# Tuning a minibinder against a sigma-70 factor

The starting design was a 65-residue minibinder with three helices, and the prediction could not settle on how it sat against its target, an RNA polymerase sigma-70 factor from Bacteroidota (possibly a single domain of the protein).

Target sequence: MCFEEIYKVYYKRSFLYVKMNVHDNAVAEDIASEALIKLWEATETDSTLNVKPFLFKILRNSSIDYLRRLKVSQKALKEIHQNLNRELDFRISALESCDPTKIFTVEIEEQFKSTLLKLSAKTRQVIEMSRTEGKTNAEIAKELNISEKGVEYHITRALKELRAVFKDYLPIILFFFDKIS

Starting design: MELTEEQRRAAAMMAAALMRRLFRPDIDEETLDEFADEGYRVFLSNPDPTAEDFMEAFERVLARR

The predicted pose of the binder on its target:
């Protein structure tokens, strides 16, 4: 498997997994890129390598190593960041237990909010009325004084953006299935 | 080394919770459990499932309602 094939298949999910845990784009880019290089080198010497568990182990261990170094660096600078120290412990513990459920939930909520902010105020209002308040398109149309077709337009716009989030994050969940077998 | 049943169920529940959070926050816990069950079947029937495979499975649950 050439490096370009490895990059095409694995870079985005590697980056998102690391970013979810380290909360720093530049660090996540570095960790993901280094992990793909290690994976490629390993596949060059062992064509029977089980790629997904190997890659996931590198990403997890590199993320833990970074968070531990950040915690040590914070103490060395004598910063008073009680909330950051608790957050780092939480992320390290979740990674060590191989249970990112809580971190995943926080990340998804942040992505949901960010995605809604990309939408117009009207589209955001419509999708919240439909999906959070459980109102029908007819109820929304009446309440907002727009046509039902207008409501459908807004819902379609919102769902398009949310599908992109689903497609980005599902592969991370699927690492759980592949990681242990 | 094998996946535990608990780990497989947790992963399926995370996929279902993602679908609920993004698309259908109005569904109840029973439907969420059906999402998780259907998502688990996708994993069992396909060794390399796609996002579309899970979305189709979840829509099948909604269609039965």
């Amino acid at each position: 498997m050439c490096f370009e094939e490895i990059y095409k298949v694995y870079y985005k999910r590697s980056f998102l997994y690391v970013k979810m845990n380290v909360h720093d784009n530049a660090v996540a880019e570095d960790i993901a890129s280094e992990a793909l290089i290690k994976l490629w080198e390993a596949t060059e010497t062992d064509s029977t390598l089980n790629v997904k568990p190997f890659l996931f182990k590198i990403l997890r261990n590199s993320s833990i190593d970074y968070l531990r170094r950040l915690k040590v660096s914070q103490k060395a600078l004598k910063e008073i960041h009680q909330n950051l120290n608790r957050e780092l412990d939480f992320r390290i513990s979740a990674l060590e237990s191989c249970d990112p459920t809580k971190i995943f939930t926080v990340e998804i909520e942040e992505q949901f909010k960010s995605t809604l902010l990309k939408l117009s105020a009207k589209t955001r209002q419509v999708i919240e009325m439909s999906r959070t308040e459980g109102k029908t398109n007819a109820e929304i149309a009446k309440e907002l004084n727009i046509s039902e077709k207008g409501v459908e337009y807004h819902i379609t716009r919102a769902l398009k953006e949310l599908r992109a989030v689903f497609k980005d994050y599902l592969p991370i969940i699927l690492f759980f299935f592949d990681k242990i077998s | 080394m094998e996946l535990t049943e608990e780990q497989r169920r947790a992963a399926a529940m995370m996929a279902a919770a993602l679908m609920r959070r993004l698309f259908r926050p109005d569904i109840d816990e029973e439907t969420l459990d059906e999402f998780a069950d259907e998502g688990y079947r996708v994993f069992l029937s396909n060794p390399d499932p796609t996002a579309e495979d899970f979305m189709e499975a979840f829509e099948r649950v909604l269609a039965r309602r």

All structures and binding effects here are model predictions, and experiments might show something different. Each candidate was compared with the parent sequence, meaning the best design up to that point. Mutations always refer to the binder.

## F43L/E52D

This pair of mutations was predicted to be advantageous. The binder now took up a defined position, with D52 in helix 3 forming a salt bridge to target K167 and L43 in helix 2 just grazing target L174. Aspartate keeps glutamate's charge on a shorter, less flexible side chain, which may have suited that lysine, although neither mutation was tested alone. The candidate became the parent sequence.

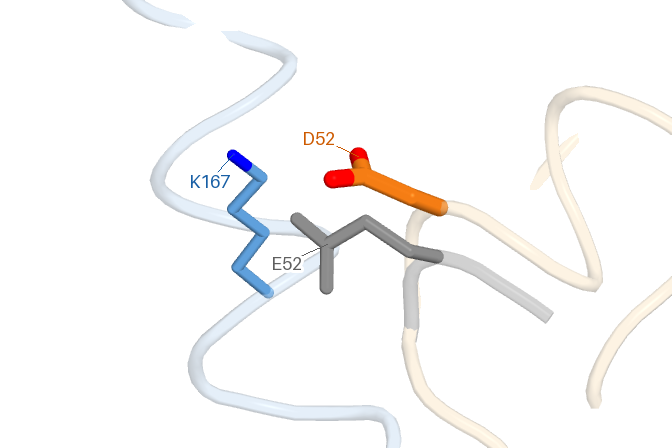
E52D is shown with target K167, with the old side chain in gray, the new one in orange and the target in blue. Here and below, any dashes link polar atoms that lie close in one sampled model; the text goes by what most predictions agree on, which may be fewer bonds.

## A51P/M55E

The predicted effect of A51P/M55E was strongly negative. In the parent's helix 3, A51 lay against target F166 and K167, and M55 against target R163 and F166. The candidate had no reliable placement. Proline restricts the backbone and glutamate brings a charge toward an aromatic ring, so either could have been responsible.

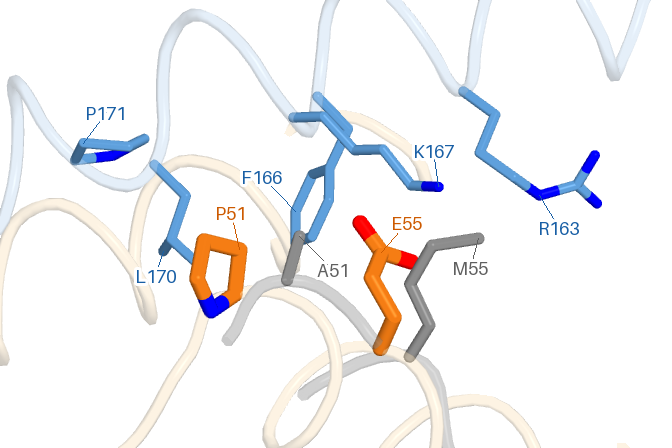
A51P/M55E is overlaid on the parent's pose near target R163, F166, K167, L170 and P171.

## M14H

Predicted binding was weaker with M14H. From helix 1, methionine had reached target T101, F104, I173 and F177, a largely nonpolar patch. With histidine, the binder's position became uncertain. A rigid, polar ring probably could not follow that surface as a flexible methionine did.

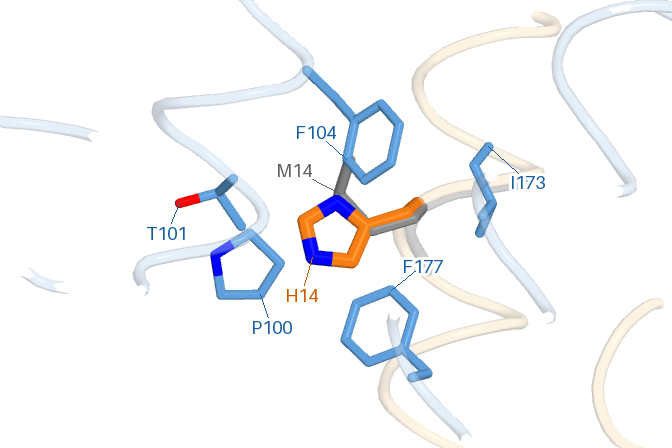
M14H is overlaid on the parent's pose among target P100, T101, F104, I173 and F177.

## L3M/P25V

L3M/P25V was predicted to be severely damaging. Both residues sat in loops, L3 brushing target D178 and P25 resting on target R131, and the candidate no longer docked convincingly. Losing proline may have loosened the turn after helix 1, but a contribution from M3 could not be excluded.

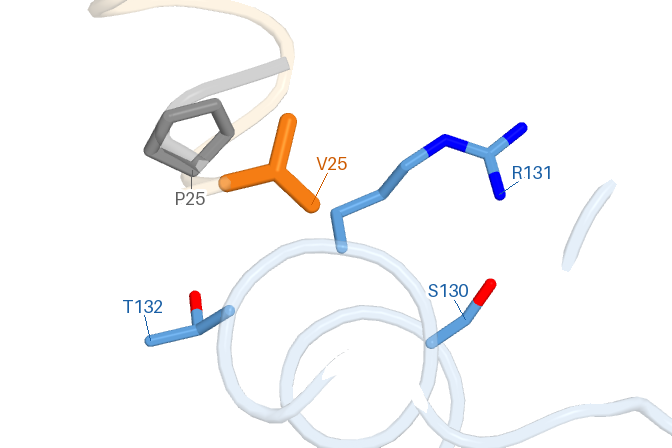
P25V is overlaid on the parent's pose beside target S130, R131 and T132.

## A11V/R21H

With A11V/R21H, predicted binding was much weaker. In helix 1, A11 had fitted against target F177, while R21 lay along target I108 and F112 and formed a salt bridge with target E109. No dependable arrangement remained. Histidine is shorter than arginine and usually uncharged, and branched valine is less comfortable in a helix than alanine, so both were plausible causes.

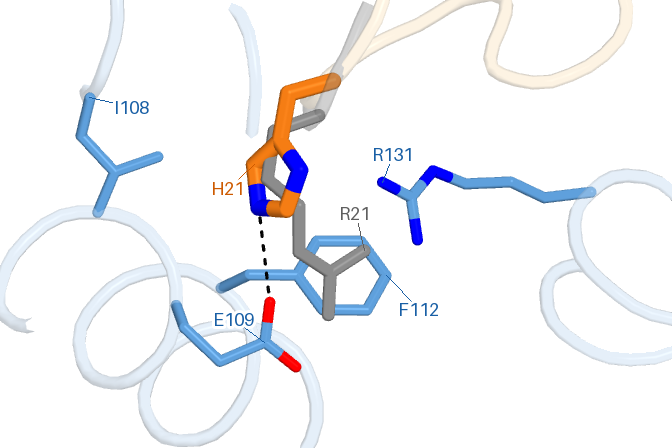
R21H is shown with target I108, E109, F112 and R131.

## M1L/R21K

The predicted effect of M1L/R21K was negative. The parent's terminal M1 had touched target L174, and R21 had combined nonpolar contact with its bridge to target E109. Although lysine preserved the charge, the binder's placement again became doubtful. Arginine's reach and broad guanidinium group may matter here, but both replacements of R21 came with a second mutation.

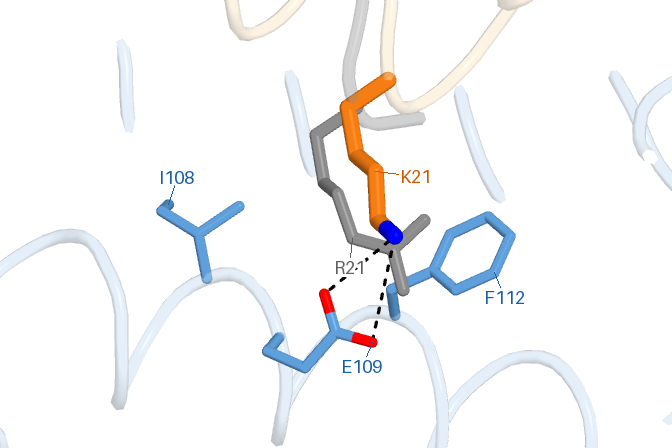
R21K is shown with target I108, E109 and F112.

## A15F

A15F was predicted to be damaging. This helix 1 alanine had sat at the very edge of contact with target F166, L170 and I173, and phenylalanine left the complex poorly defined. The neighbors were hydrophobic, but the gap between them was probably too small for a ring.

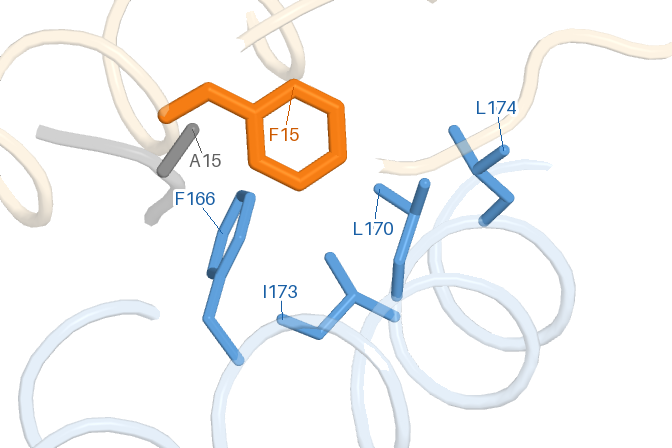
A15F is shown with target F166, L170, I173 and L174.

## L18N

Predicted binding became far weaker with L18N. Leucine had projected from helix 1 into a hydrophobic cluster of target I108, F166, Y169 and I173. The asparagine candidate found no clear seat on the target. Burying an amide costs its hydrogen bonds to water, and this site likely offered little in return.

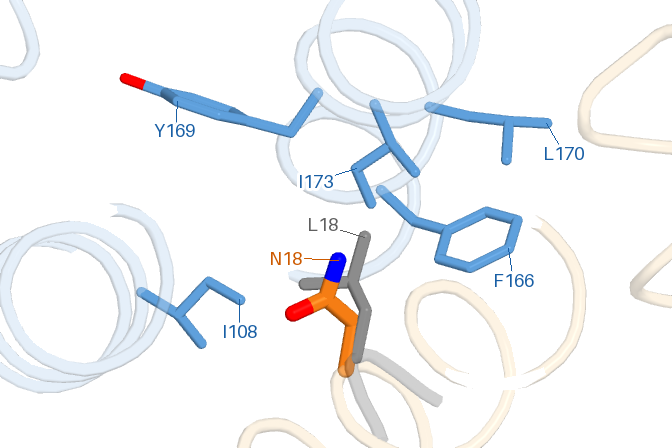
L18N is overlaid on the parent's pose among target I108, F166, Y169, L170 and I173.

## F23A/F54L

F23A/F54L had a large negative predicted effect. At the end of helix 1, F23 had nestled among target L159, L162, R163 and F166, with a backbone hydrogen bond to target R131. F54 in helix 3 had covered target F166 and L170. The candidate could not be placed with confidence, probably because the smaller side chains buried less nonpolar surface, though their separate costs were unknown.

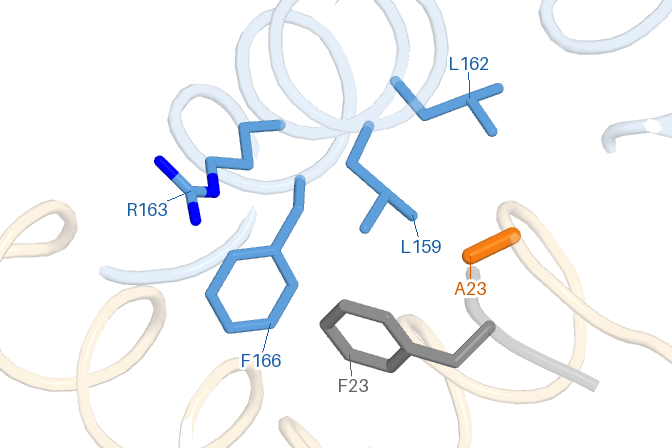
F23A is shown with target L159, L162, R163 and F166.

## L22F/D26N

Predicted binding was weaker for L22F/D26N. L22 in helix 1 had fitted against target F112, V165 and F166, while the loop residue D26 only skimmed target R131. The candidate's orientation was unresolved. Phenylalanine may have crowded the leucine site, or neutralizing D26 may have removed a mild attraction to the arginine.

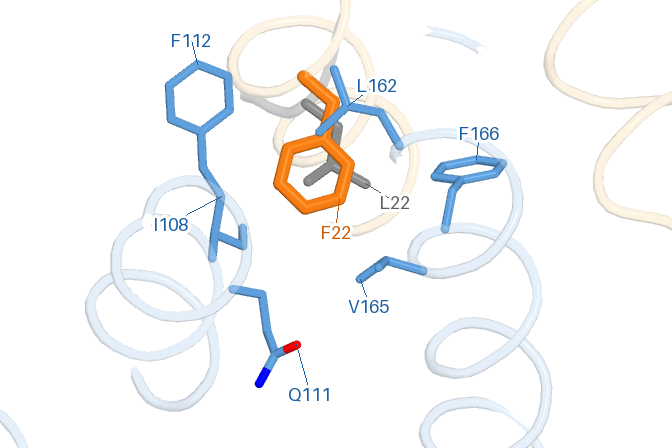
L22F is shown with target I108, Q111, F112, L162, V165 and F166.

## A10V/R24Q

A10V/R24Q was predicted to be highly damaging. A10 in helix 1 had lain against target F177, and the loop residue R24 had been near target R131, another positive charge. Glutamine should have eased that repulsion, yet the binder lost its defined position. Valine may have crowded the contact or strained the helix, or R24 may have had a role the contacts did not reveal.

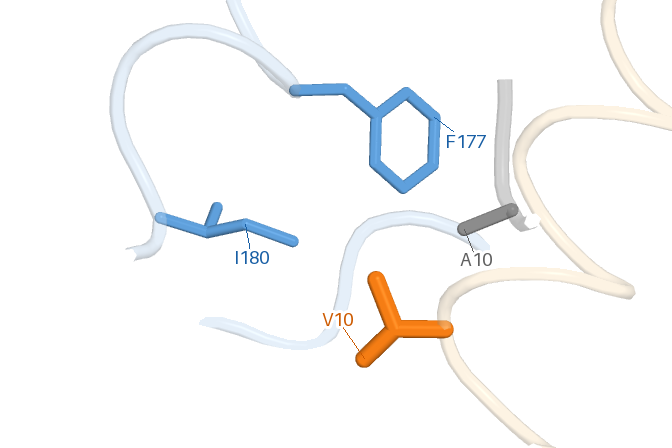
A10V is overlaid on the parent's pose near target F177 and I180.

## M19Y

The predicted effect of M19Y was strongly positive. Methionine at this helix 1 position had hardly reached target F166, whereas tyrosine rested against it. The broad ring probably completed the binder's cover of that phenylalanine. Binder R24 also no longer sat close to target R131, which may have helped. M19Y joined F43L/E52D in the parent sequence.

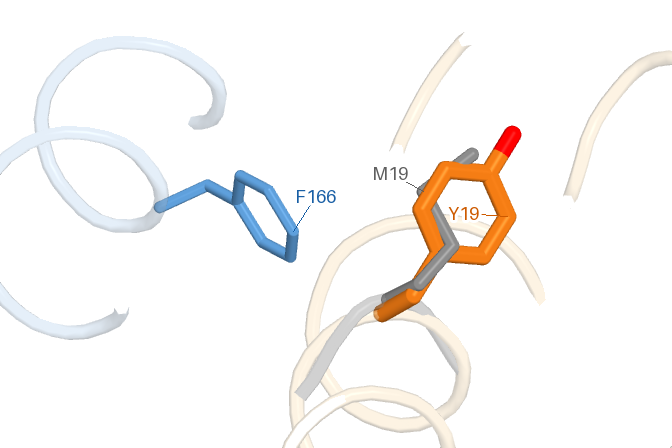
M19Y is shown with target F166.

## A15N

For A15N, predicted binding was much weaker. Alanine's faint contacts with target F166, L170 and I173 gave way to firmer contact with I173, and binder M14 gained contact with target T101. These gains did not explain the result. Asparagine is polar and a poor helix former, and together with A15F it suggested that this position suited a small, nonpolar residue.

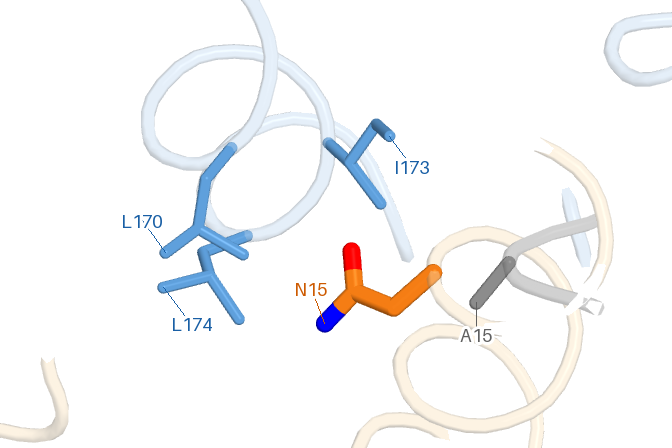
A15N is shown with target L170, I173 and L174.

## M13R

M13R was predicted to be tolerated, with essentially no change in binding. Neither methionine nor arginine at this helix 1 position kept in touch with the target, which probably explained why a new charge mattered so little. The mutation was not retained.

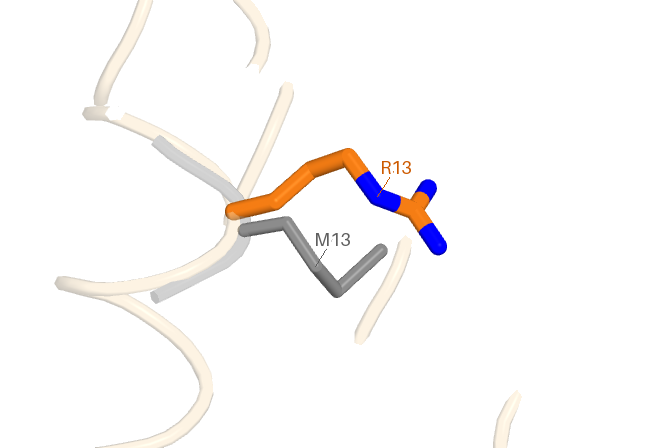
M13R is shown with no target residue near enough to be drawn.

## L3F/P49V

Predicted binding was far stronger with L3F/P49V. Both positions lay in loops. L3 had made no lasting contact in this parent, but F3 settled against target F56 and F176. V49 lightly touched target L170 and L174, where proline had grazed only L174.

The binder also moved on the target. Its M1 reached target F56, while Q7 and R8 formed hydrogen bonds to the backbone of target C98 and F176, respectively. Binder A10 and A11 left target F177, and M14 left target I173. An aromatic anchor at position 3 was a plausible explanation, but removing proline could also have enabled the move. Both mutations entered the parent sequence.

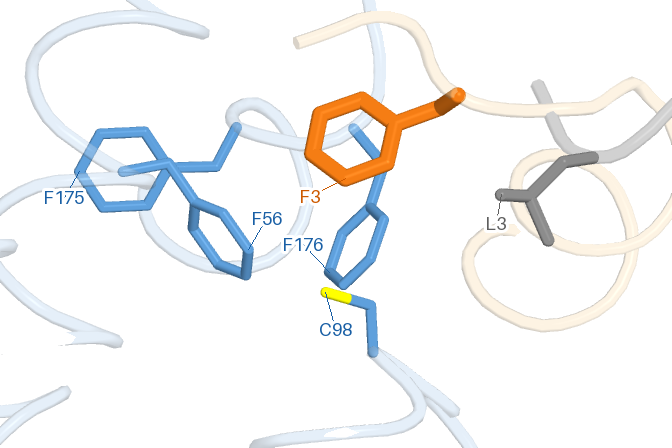
L3F is shown with target F56, C98, F175 and F176, with the previous binder overlaid on the new pose.

## L18M/D48E

L18M/D48E had a negative predicted effect. In helix 1, M18 kept leucine's contacts with target I108 and F166 and added target F104, Y169 and L170. In the loop before helix 3, D48's salt bridge to target K52 dwindled to a slight touch with glutamate.

Binder M14 and V49 gained contact with target I173 and L174, respectively, and F23 gained a backbone hydrogen bond to target R131. However, F3 left target F56, and Q7 and R8 lost their hydrogen bonds to the target backbone. The longer side chains may have nudged the binder away from these polar and aromatic anchors, a cost that wider contact elsewhere apparently did not repay.

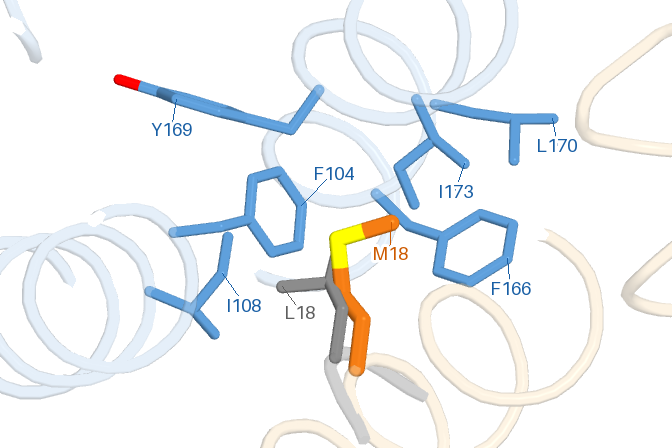
L18M is shown with target F104, I108, F166, Y169, L170 and I173.

## The resulting design

The best design carried L3F/M19Y/F43L/P49V/E52D. Its predicted binding was far stronger than that of the start, and its interface was modelled with confidence.

Final sequence: MEFTEEQRRAAAMMAAALYRRLFRPDIDEETLDEFADEGYRVLLSNPDVTADDFMEAFERVLARR

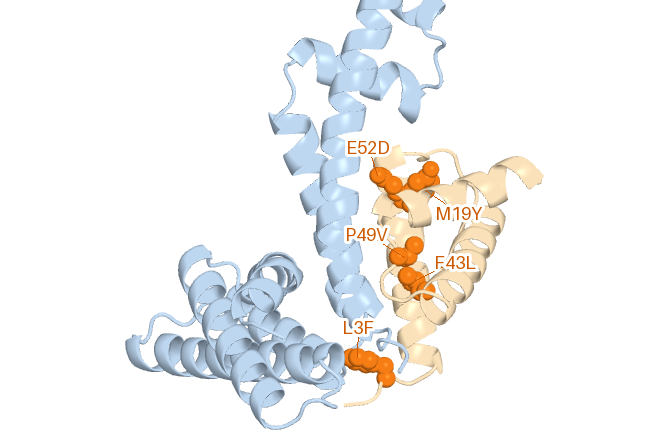
The whole final complex is shown with the target in pale blue, the binder in pale orange and the side chains that differ from the start as orange spheres.

## What this target wants from a binder

The predictions favored a hydrophobic surface built around target F166, which was enclosed by binder L18, Y19, L22, F23, A51, F54 and M55. Single mutations gave the clearest guidance: a flexible nonpolar side chain at 14, a small one at 15, a hydrophobic one at 18 and an aromatic ring at 19. Paired mutations were consistent with keeping leucine at 22, phenylalanine at 23 and 54, and alanine at 10, 11 and 51.

Beyond that center, the favored design set binder F3 against target F56 and F176, and binder Y40, L43, L44 and P47 around target F177. Binder R21, D48 and D52 formed salt bridges with target E109, K52 and K167, respectively, while Q7 and R8 hydrogen-bonded to the target backbone. Position 13, away from the interface, tolerated a charge.

The predictions argued against polar side chains at 14, 15 or 18 and against a bulky ring at 15. Less conclusively, they discouraged shrinking the aromatic residues, removing P25, or replacing R21 or D48 even with a residue of the same charge.